Mutating a minibinder against an ArsR family regulator

The target is an ArsR family transcriptional regulator from Chloroflexota.

Target sequence: MDDVFRALSDPTRRAVVRLLREEGPLTAGEIADRFDLAKSTMSGHFAVLKQAGLVVAERQGARLVYGLSLSVFEETVDGVLELLGGARVQPSKPPKAPKAGKASKRSKKRERE

Starting binder: SPPPYPLARAETEVDGEKYVVEIYDSDRPPSEEEIEAARKNGGIVLSREEVERLVRFLRRVLPPGVPIDLEFIVDLLILLLEFLVERRRRQ

This is the structural model for those sequences.
Amino acid sequence: MDDVFRALSDPTRRAVVRLLREEGPLTAGEIADRFDLAKSTMSGHFAVLKQAGLVVAERQGARLVYGLSLSVFEETVDGVLELLGGARVQPSKPPKAPKAGKASKRSKKRERE
Amino acid sequence: SPPPYPLARAETEVDGEKYVVEIYDSDRPPSEEEIEAARKNGGIVLSREEVERLVRFLRRVLPPGVPIDLEFIVDLLILLLEFLVERRRRQ
């Protein structure tokens, strides 16, 4: 997790993450084309993001694409919320009715048994 | 009571809906009323103490030459909020 915050401390790396969230996996060339940066500079950013586990490379046929590791981002969000005192601050968009914790067994009979 | 305007604010939009991060100059954690107000706008509301906690953590994990200011904090939190919202919508 410490490596994640180091990787996200750079505004270009935050922009790369945001691009991949919005558009899905892309090749290194496709990502570099979106930023007006030297190829070697962009390669350095990819290395930092990969080392932090924020992006993963995968092969799609002949293409090597980079996508986000959603599990690392989920852990990061949870860690920040815990640091700030738990889930005190939540997005206010209407939650769907929670499906957990209800309708456990309560005298309702299943078909058998 | 706290001032009506935040020290820092940023917005983002996910699928046509707006979300905000606001930071207030307050020594206490946000109240339930403040959280509820932020929930109406879809966002994260932080007290000064919460921001200071995050800054202390970031200073331990970041190199000394990396500045930690309110703009960095807000942009980081906006990015994380975007992930939280997207995850929730895909469930």

All structures and binding outcomes here are computed predictions, not measured results.

The first variant combines F57W and L76E. Binder F57 rests against target F5 and L83, and binder L76 against target F5 and L8. The variant ranks far lower than its parent, the starting design. No reliable pose emerges, so new contacts cannot be read. A bulkier ring or a charge in this hydrophobic patch could each be responsible.

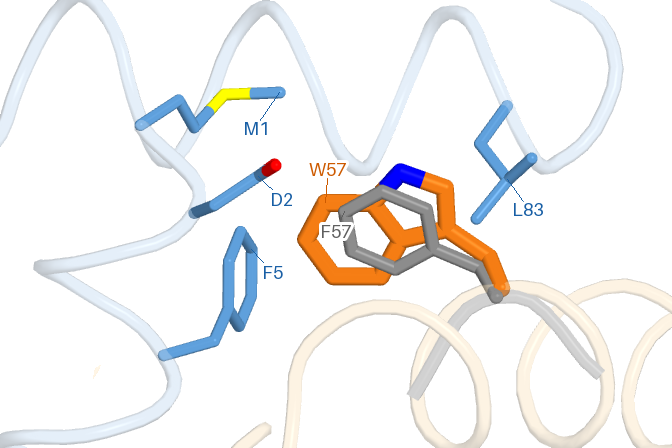
F57W near target M1, D2, F5 and L83, overlaid on the parent's pose, with the old side chain gray, the new one orange and target residues blue. Throughout, dashed lines are the polar contacts of just the one model drawn; the text goes by what most predictions agree on, which may be fewer bonds.

F72I replaces a binder ring that lies against target S9 and R14. The predicted effect is negative. Isoleucine only grazes R14, suggesting that the shorter, branched side chain cannot cover the same surface.

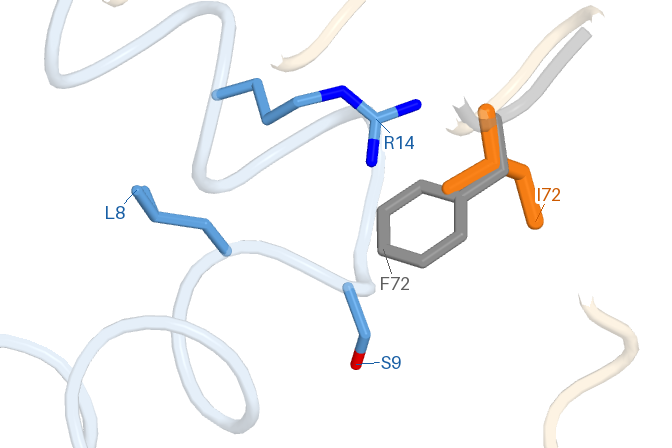
F72I with target L8, S9 and R14.

P29R changes a binder loop residue with no lasting target contact. The ranking is essentially unchanged, and the parent stays. Arginine makes no steady contact either, which probably explains the indifference.

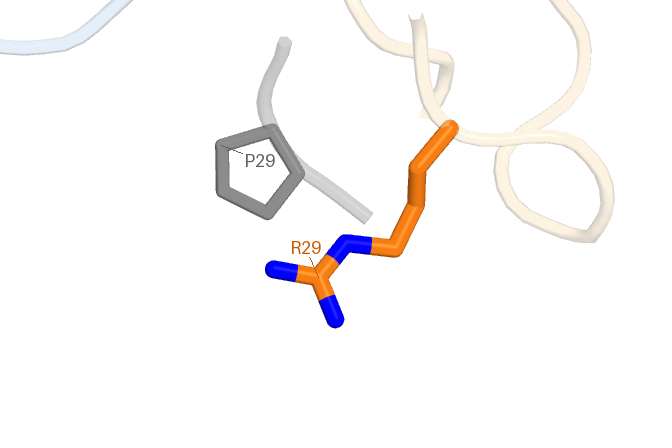
P29R, with the parent overlaid on the new pose and no target residue close enough to draw.

Next, E17Q and F72Q alter binder E17, which has no steady contact, and the ring beside target S9 and R14. The pair underperforms in silico. In a shifted pose, Q17 touches target P91 and Q72 hydrogen-bonds to R14, while binder D75 loses its salt bridge to R18. A hydrogen bond may be a poor trade for the ring's packing, though the mutations are not separated.

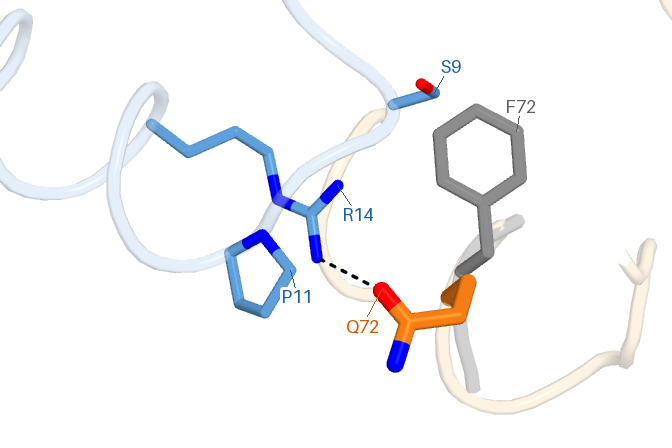
F72Q with target S9, P11 and R14, the parent overlaid on the new pose.

R39Q and F72D change binder R39, which brushes target Q90 and S92, and again the ring at S9 and R14. The calculation disfavors this variant. Q39 has no steady contact, and D72 forms a salt bridge with R14. Every replacement of F72 gives up packing on S9, so the ring's breadth may matter more than charge pairing.

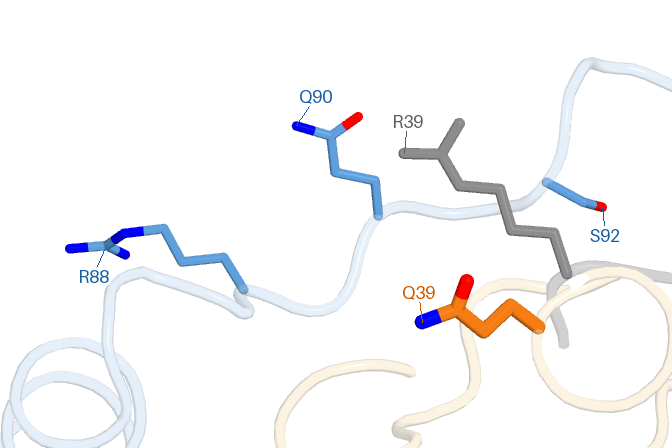
R39Q with target R88, Q90 and S92.

A38F and V45M enlarge two binder residues, neither in steady contact with the target. This variant ranks higher and becomes the parent. The pose shifts: F38 lies against target R88, V89 and Q90, while M45 packs against R88 and forms a backbone hydrogen bond with it. Binder K18, Y19 and R39 also gain contacts along this target loop. The added nonpolar surface plausibly gives the loop a resting place, but neither mutation can be credited alone.

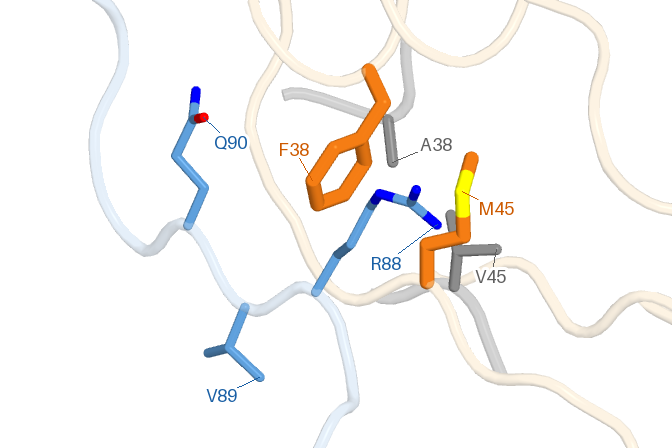
A38F and V45M with target R88, V89 and Q90.

L58A and L79Y come next. Binder L58 touches target F5, and binder L79 sits among target L8, R14, V17, R18 and F73. The predicted effect is neutral, and neither is kept. A58 still reaches F5, while Y79 packs against R14, R18 and F73 and hydrogen-bonds to the R14 backbone. As the pose moves, binder L54 gains hydrophobic contacts and some contacts with the target loop disappear, perhaps balancing out.

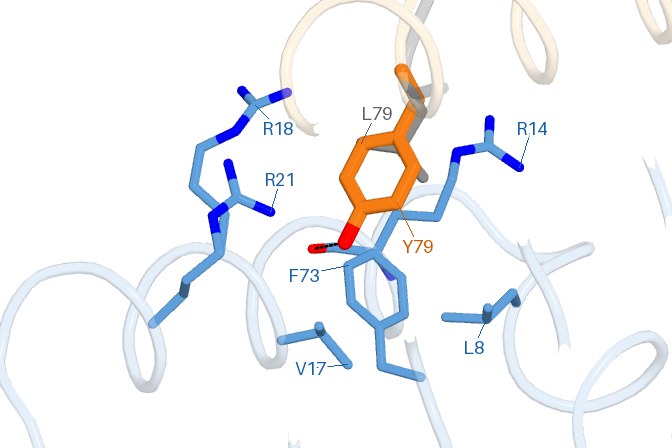
L79Y with target L8, R14, V17, R18, R21 and F73, the parent overlaid on the new pose.

N41Y and R88M alter binder N41, which has a backbone hydrogen bond to target K93, and binder R88, which skims target P91 and S92. The variant ranks level with the parent, which is retained. Y41 only grazes Q90, and M88 packs against P91. Binder F83 gains packing that may offset lost contacts with target R88 and K93.

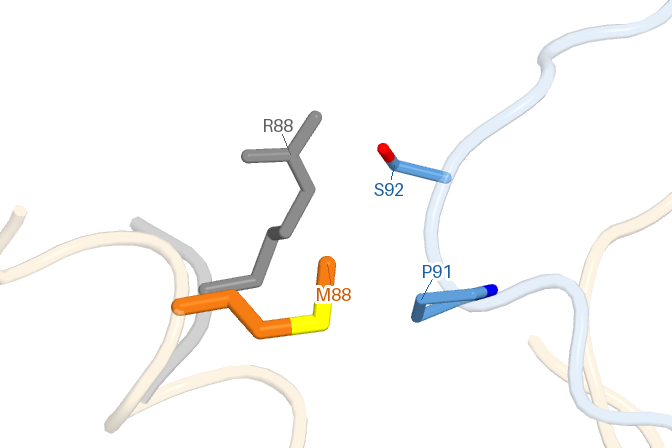
Binder mutation R88M with target P91 and S92.

With E17Y and F83L, the binder changes a glutamate touching target K93 and a ring against target F73, E74 and V77. The predicted effect is negative. In a shifted pose, Y17 meets P94, L83 contacts V17, R21 and F73, and contacts with K93 are lost. Leucine may fill this site less well, although E17Y could also contribute.

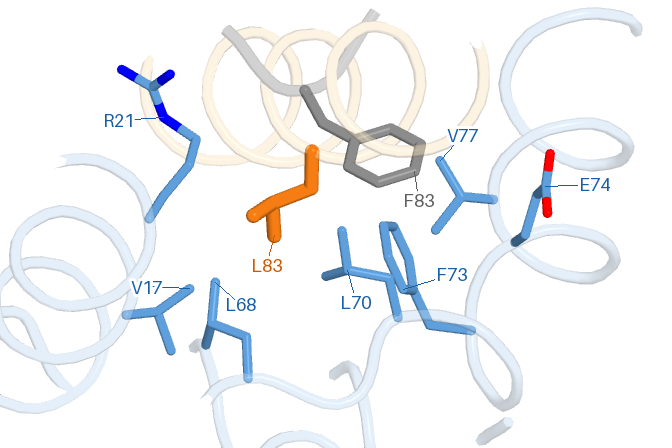
Binder mutation F83L with target V17, R21, L68, L70, F73, E74 and V77.

G42H adds a side chain where the binder lightly touches target Q90 and S92. It ranks lower. Histidine finds no steady partner, the pose moves, and binder K18 and Y19 let go of target S92 and K93. Glycine may leave room for the target loop or permit a backbone shape that histidine resists.

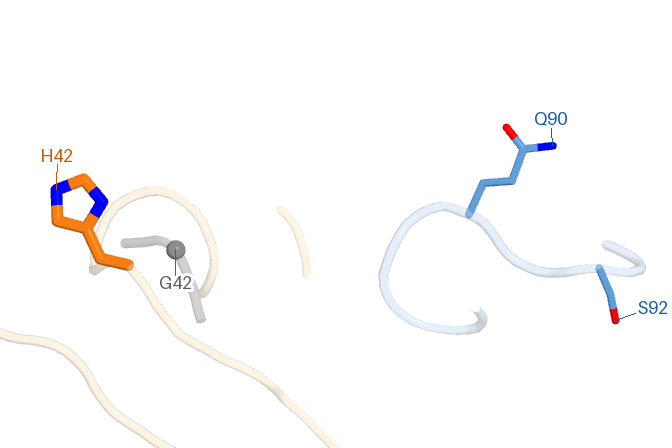
G42H with target Q90 and S92.

D75Y replaces a binder aspartate that forms salt bridges with target R14 and R18. The calculation strongly disfavors it. Tyrosine packs against R14 and hydrogen-bonds to its backbone, but the salt bridges are gone, and binder L54, L79 and L80 each lose packing. These arginines appear to need a compact, negatively charged partner.

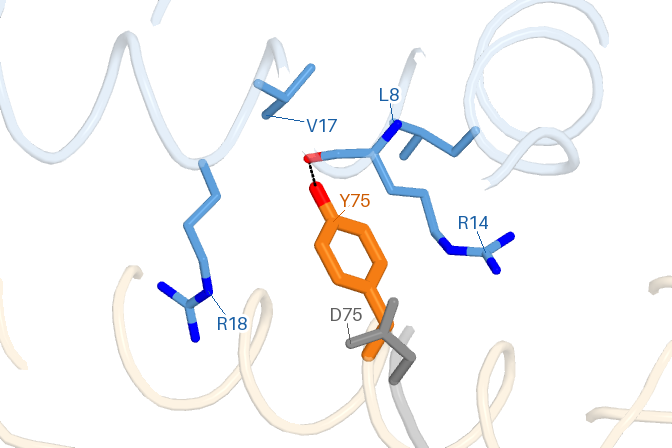
D75Y with target L8, R14, V17 and R18.

L46Y changes a binder strand residue touching target L84 and A87. The variant outperforms the parent in silico and replaces it. Tyrosine keeps the L84 contact, and the shifted pose brings binder L54 against target V80, L80 against T76 and F83 against V17. Contacts with target S92 and K93 are lost, so the benefit may come from better seating on the target's helices.

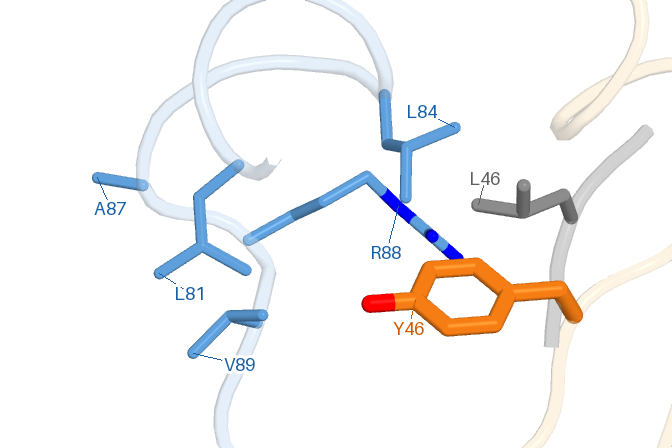
L46Y with target L81, L84, A87, R88 and V89.

R39Y and D75V alter binder R39, now without steady contact, and the aspartate paired with target R14. This combination ranks lower. The pose shifts, and Y39 packs against target R88 and hydrogen-bonds to its backbone. V75 touches R14 but cannot form a salt bridge, and binder L79 loses R14 and R18. As with D75Y, the missing charge is a likely cause, though it is not isolated here.

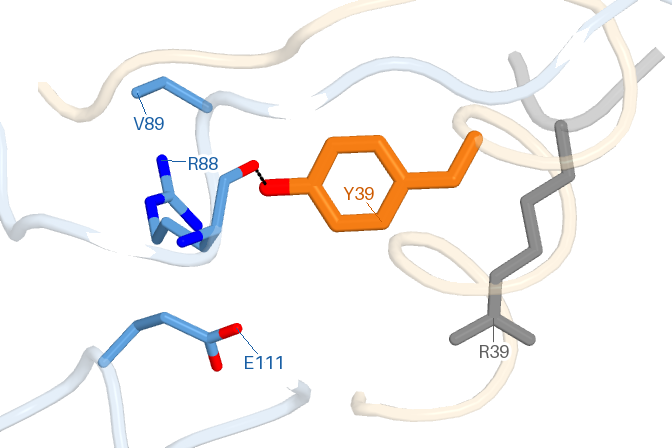
R39Y with target R88, V89 and E111, the parent overlaid on the new pose.

E11K and R39K involve binder residues that lack steady target contacts. The predicted effect is strongly negative. Neither lysine engages the target, yet the pose moves, and binder L54 and L79 lose packing. The contacts do not readily explain so large a drop.

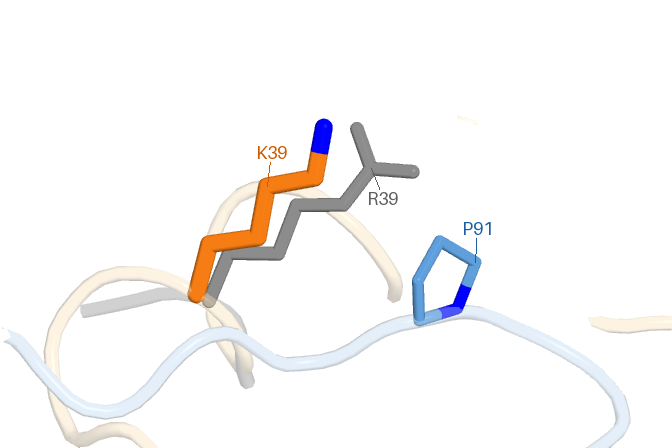
R39K with target P91, the parent overlaid on the new pose.

L79M and R87H follow. Binder L79 packs against target R14, V17 and R18, while binder R87 touches target E74 and forms a salt bridge with D78. The variant underperforms in silico. In a shifted pose, M79 keeps leucine's partners and adds F73, but H87 only brushes R21 and L70. The lost salt bridge is a plausible cost, since histidine is shorter and mostly uncharged.

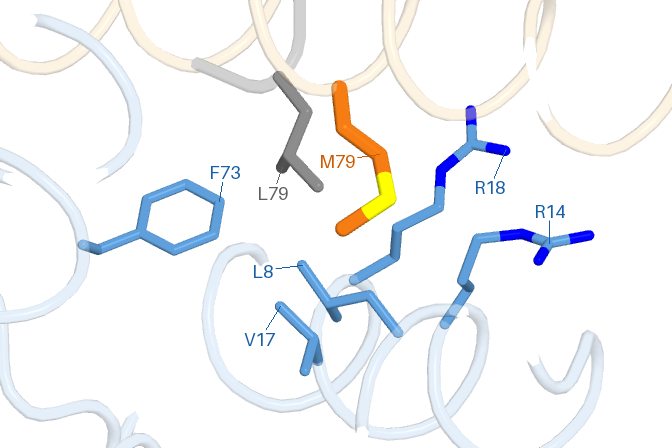
L79M with target L8, R14, V17, R18 and F73.

K18E and L54I change binder K18, which has no steady contact, and binder L54, which rests on target V80. The pair is disfavored by the calculation. E18 stays unengaged, I54 meets target L84 instead, and binder R53 loses its hydrogen bond to the target L83 backbone as the pose shifts. Isoleucine's branching may fit this helix poorly, but the charge reversal could matter too.

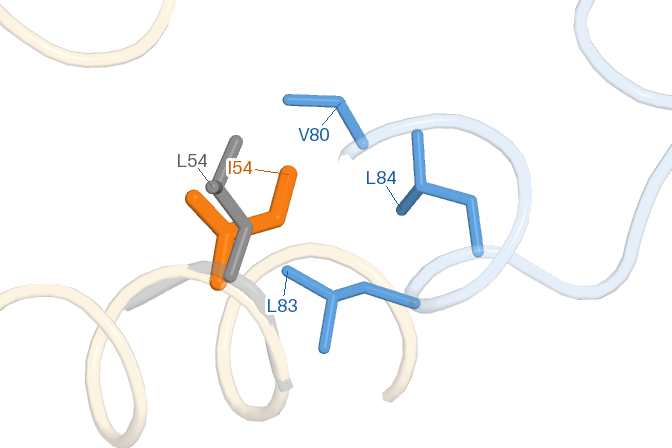
L54I with target V80, L83 and L84.

I78A and L84E alter binder I78, which grazes target R18, and binder L84, which packs against target V77. The predicted effect is positive, and both are kept. A78 still grazes R18, and E84 still touches V77. With a shift in pose, binder D75 regains its salt bridge to R18 and binder E13 forms a backbone hydrogen bond to R21. Trimming I78 may give R18 room, and added negative charge may suit this arginine-rich target, but the contributions are not separable.

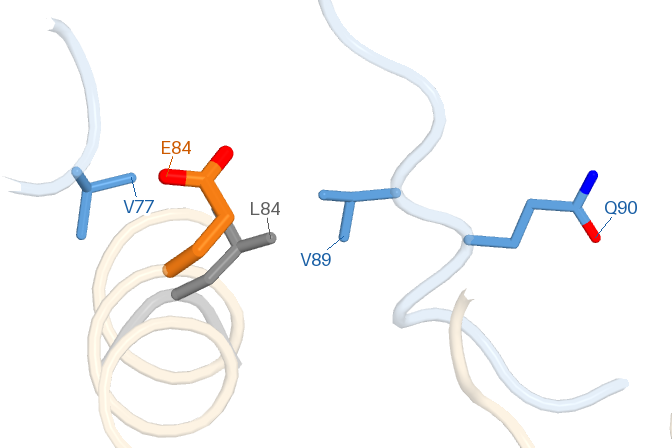
Binder mutation L84E with target V77, V89 and Q90.

The best design carries A38F, V45M, L46Y, I78A and L84E. It ranks far higher than the starting binder, with a confidently predicted interface.

Final binder: SPPPYPLARAETEVDGEKYVVEIYDSDRPPSEEEIEAFRKNGGIMYSREEVERLVRFLRRVLPPGVPIDLEFIVDLLALLLEFEVERRRRQ

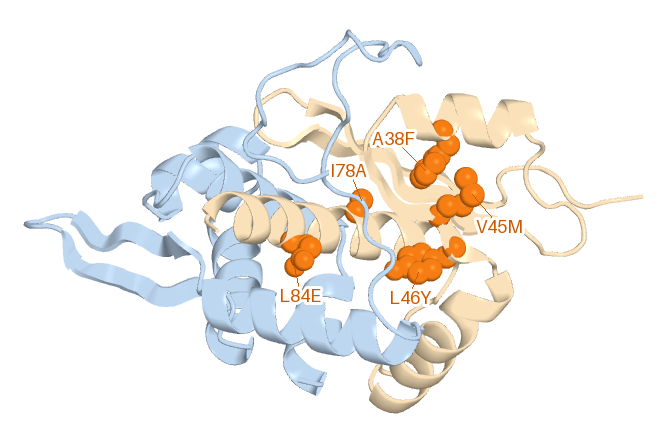
The final complex, with the target pale blue, the binder pale orange and the changed side chains as orange spheres.

The predictions favor a binder with a hydrophobic core flanked by complementary charges. Binder F57, L58 and L76 cover target F5, while Y46, L54 and L80 lie along the target helix bearing V80 and L84. Binder L79 and F83 pack around target V17, and position 72 prefers phenylalanine to the smaller or polar residues tried. Acidic binder residues D75, E82 and E86 meet target R14, R18 and R21, with D75 the best supported by mutation. Binder R87 and R90 pair with target D78 and E74.

The calculations also favor larger nonpolar residues at binder positions 38 and 45 together, though their contacts with the target loop do not persist in the final model, and they favor A78 together with E84. They argue against removing the charge at D75, replacing F72, putting histidine at G42, or combining extra bulk and charge at the target's F5 patch. A new contact alone is a poor guide, because several lower-ranking variants gain one while giving up core packing or a salt bridge.